# A nanobody against a MIP18 family-like protein

Target, a MIP18 family-like domain-containing protein from Rhodothermales: MATLHAQIADLLRRVNDPELGINIVDLGLIYGLDYDDGDVTVTMSMTTPACPLSHHIKKSMREVLTPIGGIDRVHVDIVWNPAWSPAMMHPDVRPDRFRAPHA

Starting nanobody: QVQLVESGGGLVQAGDSLRLACAASGITGPLLLMGWFRQAPGKEREYIARITWFEDFKYYADSVKGRYTISRDNAKNTAYLQMNSLKPEDTANYYCAALVRQRVGGGTRTEDYWGQGTQVTVSS

Backbone model:
């Protein structure tokens, strides 16, 4: 039986970074998730410091979480430490340009 | 106050294994993730592994992938780094870090905390 956190993480895989077209979970952008009686707080970072992308991502997160999970409020806390890097991406989705060269 | 204490470092031979631990104390709100950095003399700090507390999402740098395994014990607020097949180039000071959502007044604040580091030396 999946935990509520696992169910929320699966739903968040439907939310893509609009520039990269990769979901925010596989990008490694989700740093934390906590839930308190219908209130979900998602602690995350961004691939760039641009505020307009955070608006699109927040909107998408609310669209996937609120109607399906019975969740009342979705709070998004954008943090910059630790700084996100391409190395945080799931290896199956990381483009070759972000991989370290192999000897 | 939140404090992180690393342990398990030492001097080993190439090919050996070590297990590092990072124990957090003074946590008053949700612990969100823990991670490990390393810094060799004269080099920049390298982010090598992390684990989230909510779902066991793990990350490894390419330099350690396949040799290192991160895990956690929620009851002890502790992350572990199992380091196998160690190489001399793994010699570094290993630091843990944690991201915590602290409860303050009428709200919360997300803060990062750092340990003092533990030395790992791998001889050839």
């Amino acid at each position: 039986m999946a935990t509520l956190h696992a169910q929320i993480a699966d739903l968040l895989r439907r939310v893509n970074d609009p520039e990269l077209g990769i979901n925010i979970v596989d990008l490694g952008l989700i740093y934390g998730l906590d839930y308190d009686d219908g209130d979900v707080t998602v602690t995350m970072s961004m691939t760039t410091p641009a505020c307009p992308l955070s608006h699109h991502i927040k909107k998408s997160m609310r669209e996937v979480l609120t109607p399906i999970g019975g969740i009342d409020r979705v709070h998004v806390d954008i943090v910059w430490n630790p700084a996100w890097s391409p190395a945080m991406m799931h290896p199956d989705v990381r483009p070759d340009r972000f991989r370290a060269p192999h000897a | 106050q939140v404090q992180l204490v690393e342990s398990g470092g030492g001097l080993v031979q190439a090919g050996d294994s070590l297990r590092l631990a990072c124990a957090a104390s003074g946590i008053t709100g949700p612990l969100l993730l823990m991670g490990w950095f390393r810094q060799a003399p004269g080099k920049e700090r390298e982010y090598i592994a992390r684990i989230t507390w909510f779902e066991d999402f793990k990350y490894y740098a390419d330099s350690v992938k396949g040799r290192y395994t991160i895990s956690r014990d929620n009851a002890k607020n502790t992350a572990y780094l199992q380091m196998n097949s160690l190489k001399p180039e793994d010699t570094a000071n290993y630091y843990c870090a944690a991201l915590v959502r602290q409860r303050v007044g009428g709200g919360t604040r997300t803060e990062d905390y750092w340990g003092q580091g533990t030395q790992v030396t791998v001889s050839s």

The target's site spans strand residues (Y31 to D34, T41, T43, D77), helix residues (including A6, A9, V25, A87 and M88) and loop residues (including I30, V79, N81, P82 and R94). Numbering runs sequentially along each chain, without an antibody scheme. Every swap is in the binder and is compared with the best design so far. All structures and outcomes here come from computer prediction, and none has been measured.

## CDR2 beside the target's Y31

What does R50Q do? The binder's R50 only grazes target G28, I30, Y31 and M88. The calculation disfavors the swap and cannot place the binder reliably. Such light contacts do not explain the loss, though arginine's reach or charge may matter.

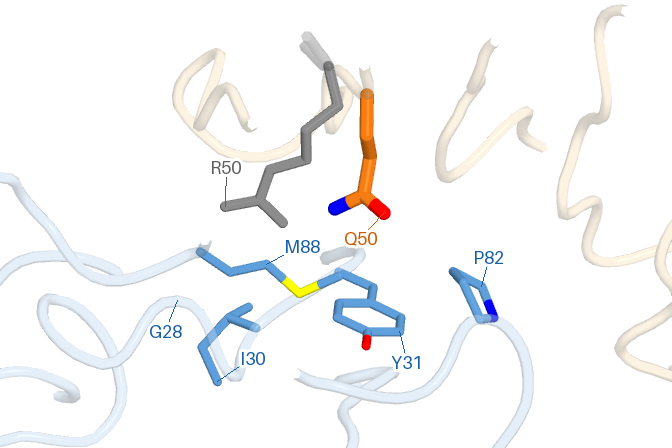
R50Q near target I30, Y31 and M88, with the old side chain gray, the new one orange and target residues blue. Dashes in these pictures mark polar contacts in a single prediction; a bond that most other predictions lack is treated as absent in the text.

How do two aromatics fare in R50F/T110W? Alongside the lightly engaged R50, this step replaces T110 in CDR3, which hydrogen-bonds to target D77 and rests against V79. Predicted binding is weaker, and the pose is uncertain. Either swap could be responsible.

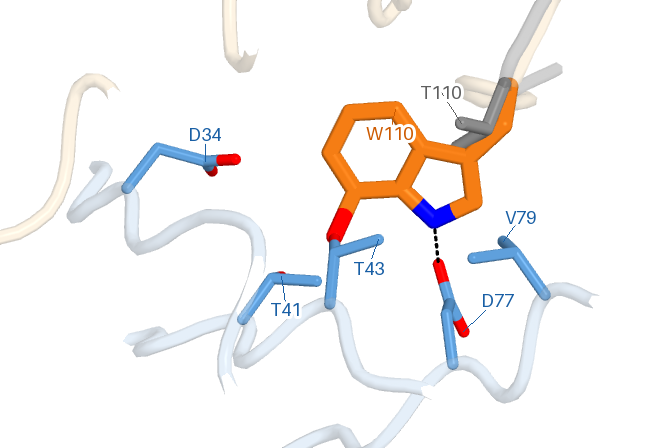
T110W near target T43, D77 and V79.

What about R50N? This puts a short amide where arginine brushes the target around Y31. The modelled interface deteriorates, with no dependable pose. Like glutamine, asparagine is polar but neutral, so polarity alone seems unable to replace arginine.

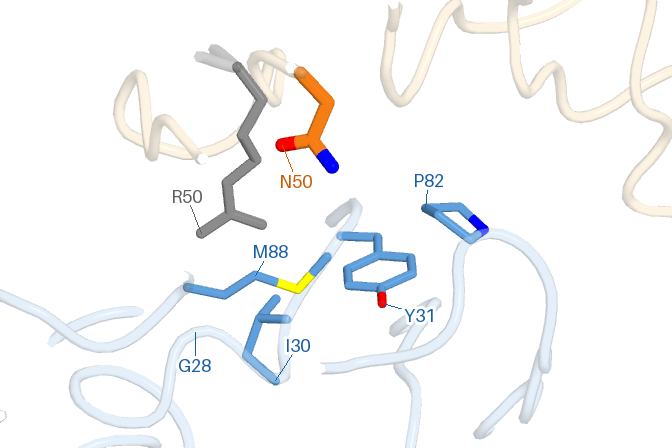
R50N near target I30, Y31 and M88.

## CDR1, CDR3 and the target's strands

What follows from L32H/D112Q? The binder's L32 lies against target G32 and T43, while its D112 just reaches N81. The calculation favors the pair, which becomes the best design so far.

H32 keeps leucine's contacts, adds target Y31 and hydrogen-bonds to T43, and Q112 settles against N81. Elsewhere, binder L33 gains target P82, R101 packs against D34, and E55 trades A6 for a salt bridge with R13. Histidine plausibly suits a strand surface that offers both packing and polar partners, but the two swaps share the credit.

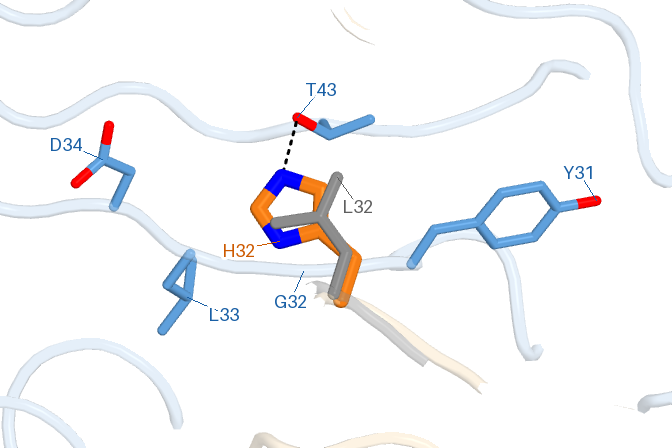
L32H near target Y31, G32 and T43.

Where does R101K/T110I lead? The binder's R101 forms salt bridges with target D34 and D77 and packs against D34 and T41, while T110 hydrogen-bonds to D77. Predicted binding is much weaker, and no trustworthy pose emerges. Lysine may span the two aspartates less well, and isoleucine has no hydroxyl, but their effects cannot be separated.

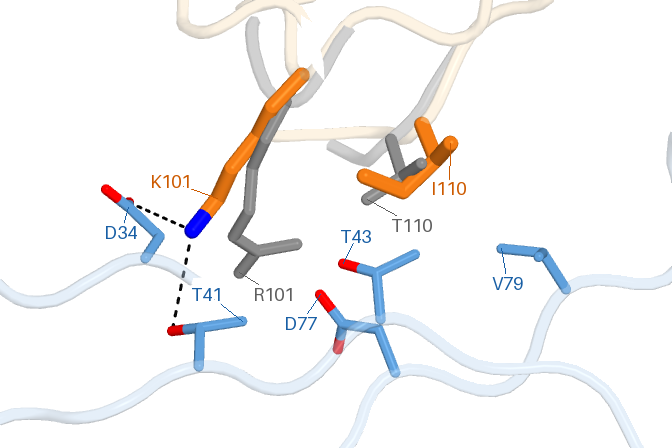
R101K/T110I near target D34, T41, D77 and V79.

## The central contacts of CDR2 and CDR3

What happens with F54V? The ring of binder F54 sits among target A9, I30, Y31 and L33. The modelled interface deteriorates sharply, leaving the binder's position unclear. Valine is also hydrophobic, but is probably too small to cover this patch.

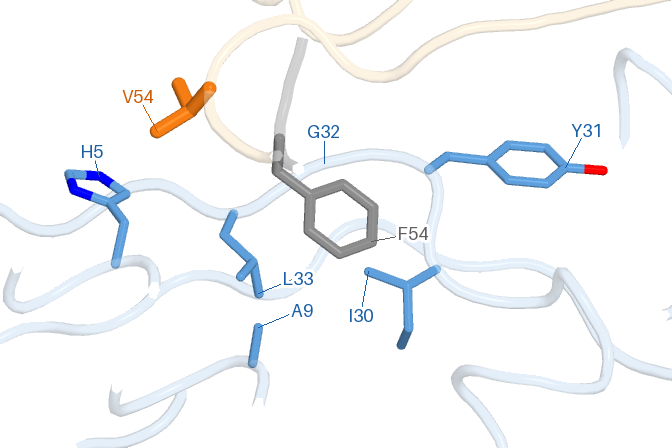
F54V near target A9, I30, Y31 and L33.

And R101N on its own? It replaces the arginine that links target D34 and D77. The calculation strongly disfavors it and finds no secure arrangement. A short, neutral side chain cannot make salt bridges, which suggests that this position needs reach and positive charge.

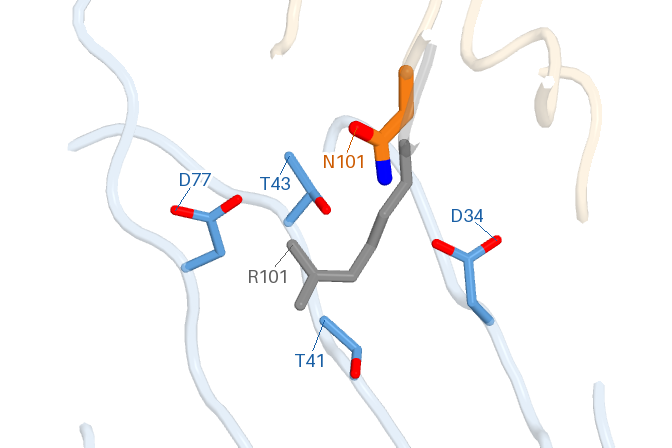
R101N near target D34, T41 and D77.

How does R50K compare? In the best design so far, binder R50 leans on target M88. The swap is expected to hurt a great deal, and the pose is unresolved. Lysine keeps the charge, so arginine's flat, hydrogen-bonding tip may be what matters, perhaps partly within the nanobody itself.

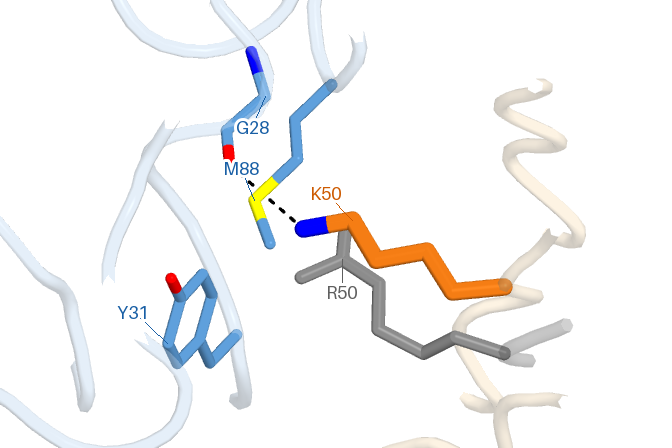
R50K near target G28, Y31 and M88.

What comes of H32L/Q112G? Binder H32 touches target Y31 and G32 and hydrogen-bonds to T43, and Q112 rests on N81. Predicted binding falls steeply, with no reliable placement. Leucine cannot make that hydrogen bond and glycine has no side chain to pack. The starting design accommodates L32, so the glycine may contribute, but neither swap is isolated.

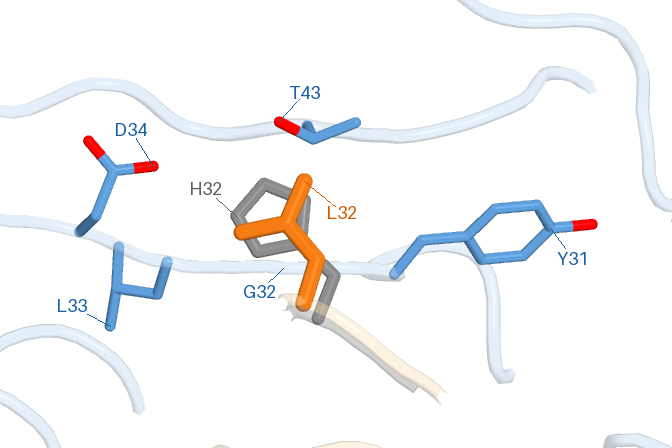
H32L near target Y31, G32 and T43.

What is the effect of F54L/Y59V? Binder F54 covers the patch around target I30 and L33, and Y59 lies on A87 and M88. The modelled interface is much poorer and its geometry uncertain. Losing two broad rings probably costs packing. This agrees with F54V, but leaves the role of Y59 open.

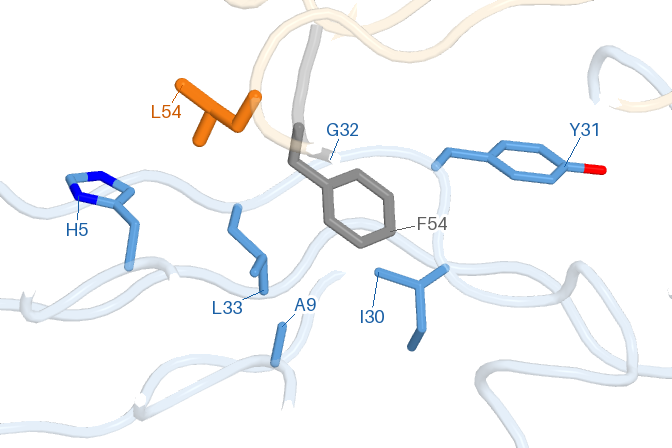
F54L near target A9, I30, Y31 and L33.

How does L99E fare? The binder's L99 presses against the ring of target Y31. The calculation disfavors the swap heavily and gives no convincing pose. A likely reason is that glutamate would shed water at a nonpolar contact without gaining a positive partner.

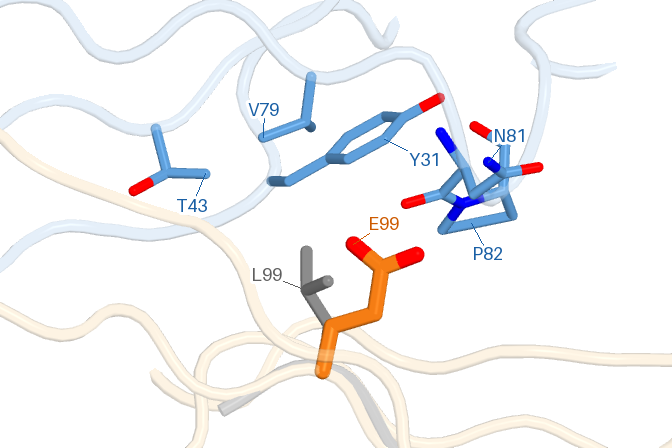
L99E laid onto the earlier design's pose, near target Y31, V79 and P82.

What does T110L do alone? Binder T110 offers a hydroxyl to target D77 while touching V79. Predicted binding is weaker, and the binder's placement is doubtful. Leucine, like the tryptophan and isoleucine tried here, is larger and lacks that hydroxyl, so a small hydrogen-bonding residue appears to fit better.

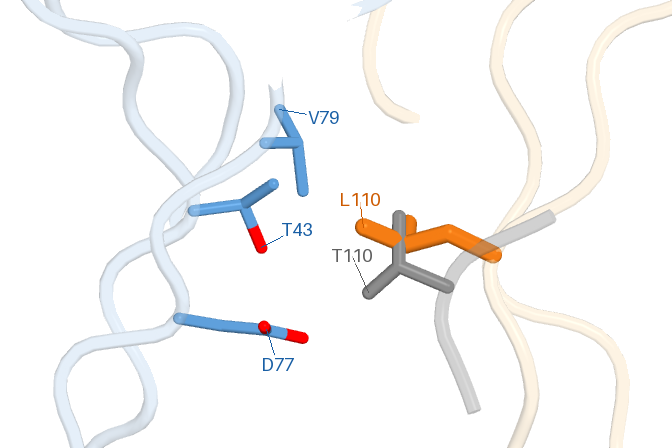
T110L near target T43, D77 and V79.

## CDR1 and the margins of the site

What changes with P30S? Binder P30 sits against target D34 but cannot donate a hydrogen bond. The modelled interface improves, and the swap is carried forward.

S30 hydrogen-bonds to D34, and now so does H32. Binder R50 gains target Y31 while H32 loses it, R101 stops packing against D34, and E55 returns from R13 to A6. The gain plausibly comes from supplying the aspartate with donors, perhaps helped by a more flexible loop.

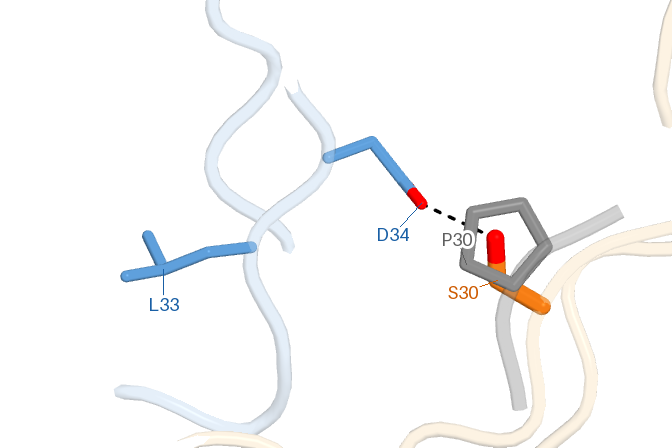
P30S near target L33 and D34.

What about K58I/G107R? Neither binder K58 in CDR2 nor G107 in CDR3 touches the target consistently. The pair is expected to help and joins the best design so far. I58 and R107 make no lasting target contact either, so contacts do not explain the gain. An effect on loop shape is possible, from either swap or both.

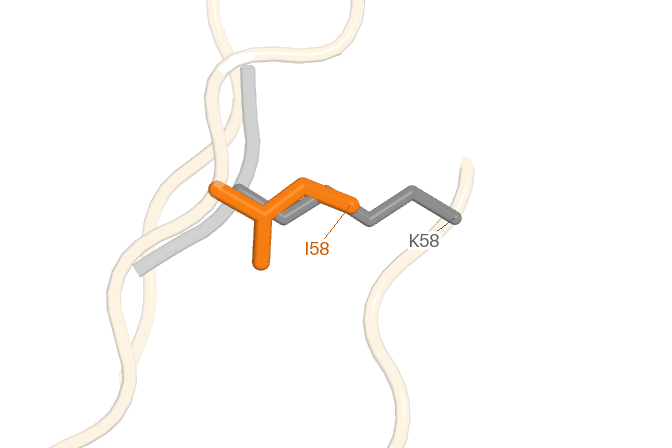
K58I, with no target residue close enough to be drawn.

What results from E55A/F57L? Binder E55 touches target A6, and F57 touches V25. Predicted binding is essentially unchanged, and the pair is not kept. L57 still reaches V25, A55 has no regular partner, and binder F54 loses target Y31. This edge seems to tolerate smaller side chains, although opposing effects could cancel.

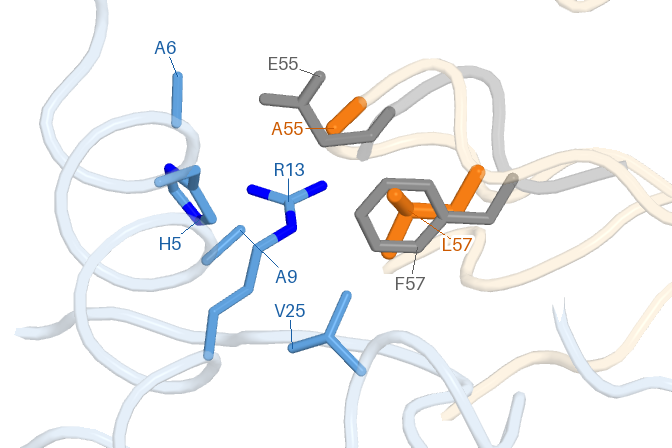
E55A/F57L near target A6, A9 and V25.

How does L33W turn out? The binder's L33 nestles against target Y31 and P82. The calculation strongly disfavors the swap. W33 touches the same residues, but binder T110 loses its hydrogen bond to target D77. The bulky ring may shift the binder enough to disturb CDR3.

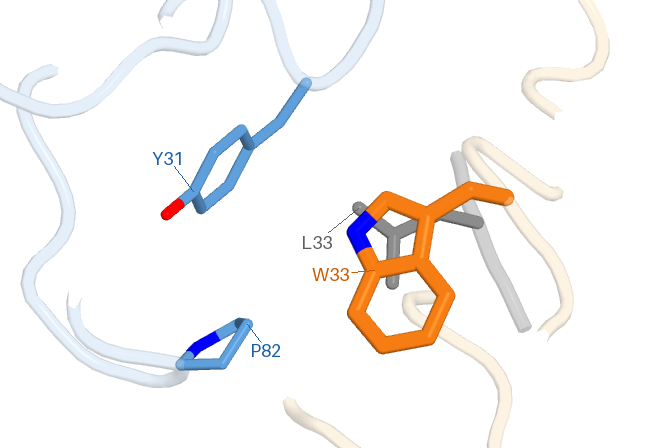
L33W near target Y31 and P82.

## The whole interface

The best design overall carries P30S/L32H/K58I/G107R/D112Q. Its modelled interface is confidently placed, and its predicted binding is much stronger than at the start.

Final nanobody: QVQLVESGGGLVQAGDSLRLACAASGITGSLHLMGWFRQAPGKEREYIARITWFEDFIYYADSVKGRYTISRDNAKNTAYLQMNSLKPEDTANYYCAALVRQRVGGRTRTEQYWGQGTQVTVSS

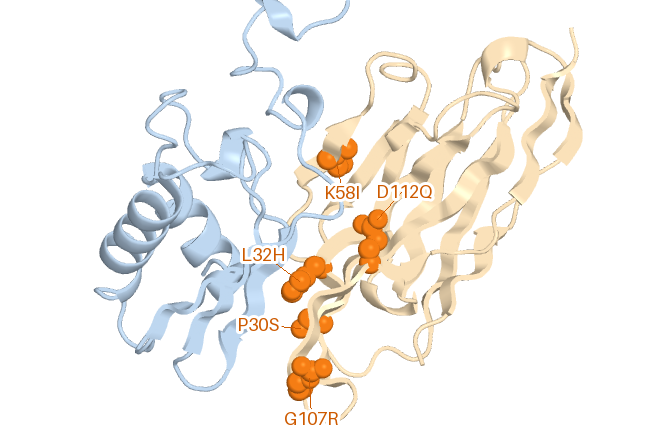
The final complex, with the target pale blue, the binder pale orange and side chains that differ from the start as orange spheres.

The predictions favor polar partners for the target's strands. Binder S30 and H32 hydrogen-bond to target D34, H32 also bonds to T43, R101 bridges D34 and D77, and the small hydroxyl-bearing T110 meets D77.

Around target I30, Y31 and L33, they favor well-fitted hydrophobic side chains: an aromatic ring at binder position 54, and leucines at 33 and 99 against Y31. Arginine is preferred at binder position 50 despite its modest contacts. Binder Y47 and Y59 cover target M88, D62 pairs with R94, and Q112 ends up against P82, though none of these is tested alone. Binder positions 55 and 57 look more forgiving, and the benefit of I58 with R107 remains unexplained.

The calculations argue against replacing R50 or R101, shrinking F54, enlarging L33 to tryptophan, putting a negative charge at 99, or trading the hydroxyl of T110 for hydrophobic bulk.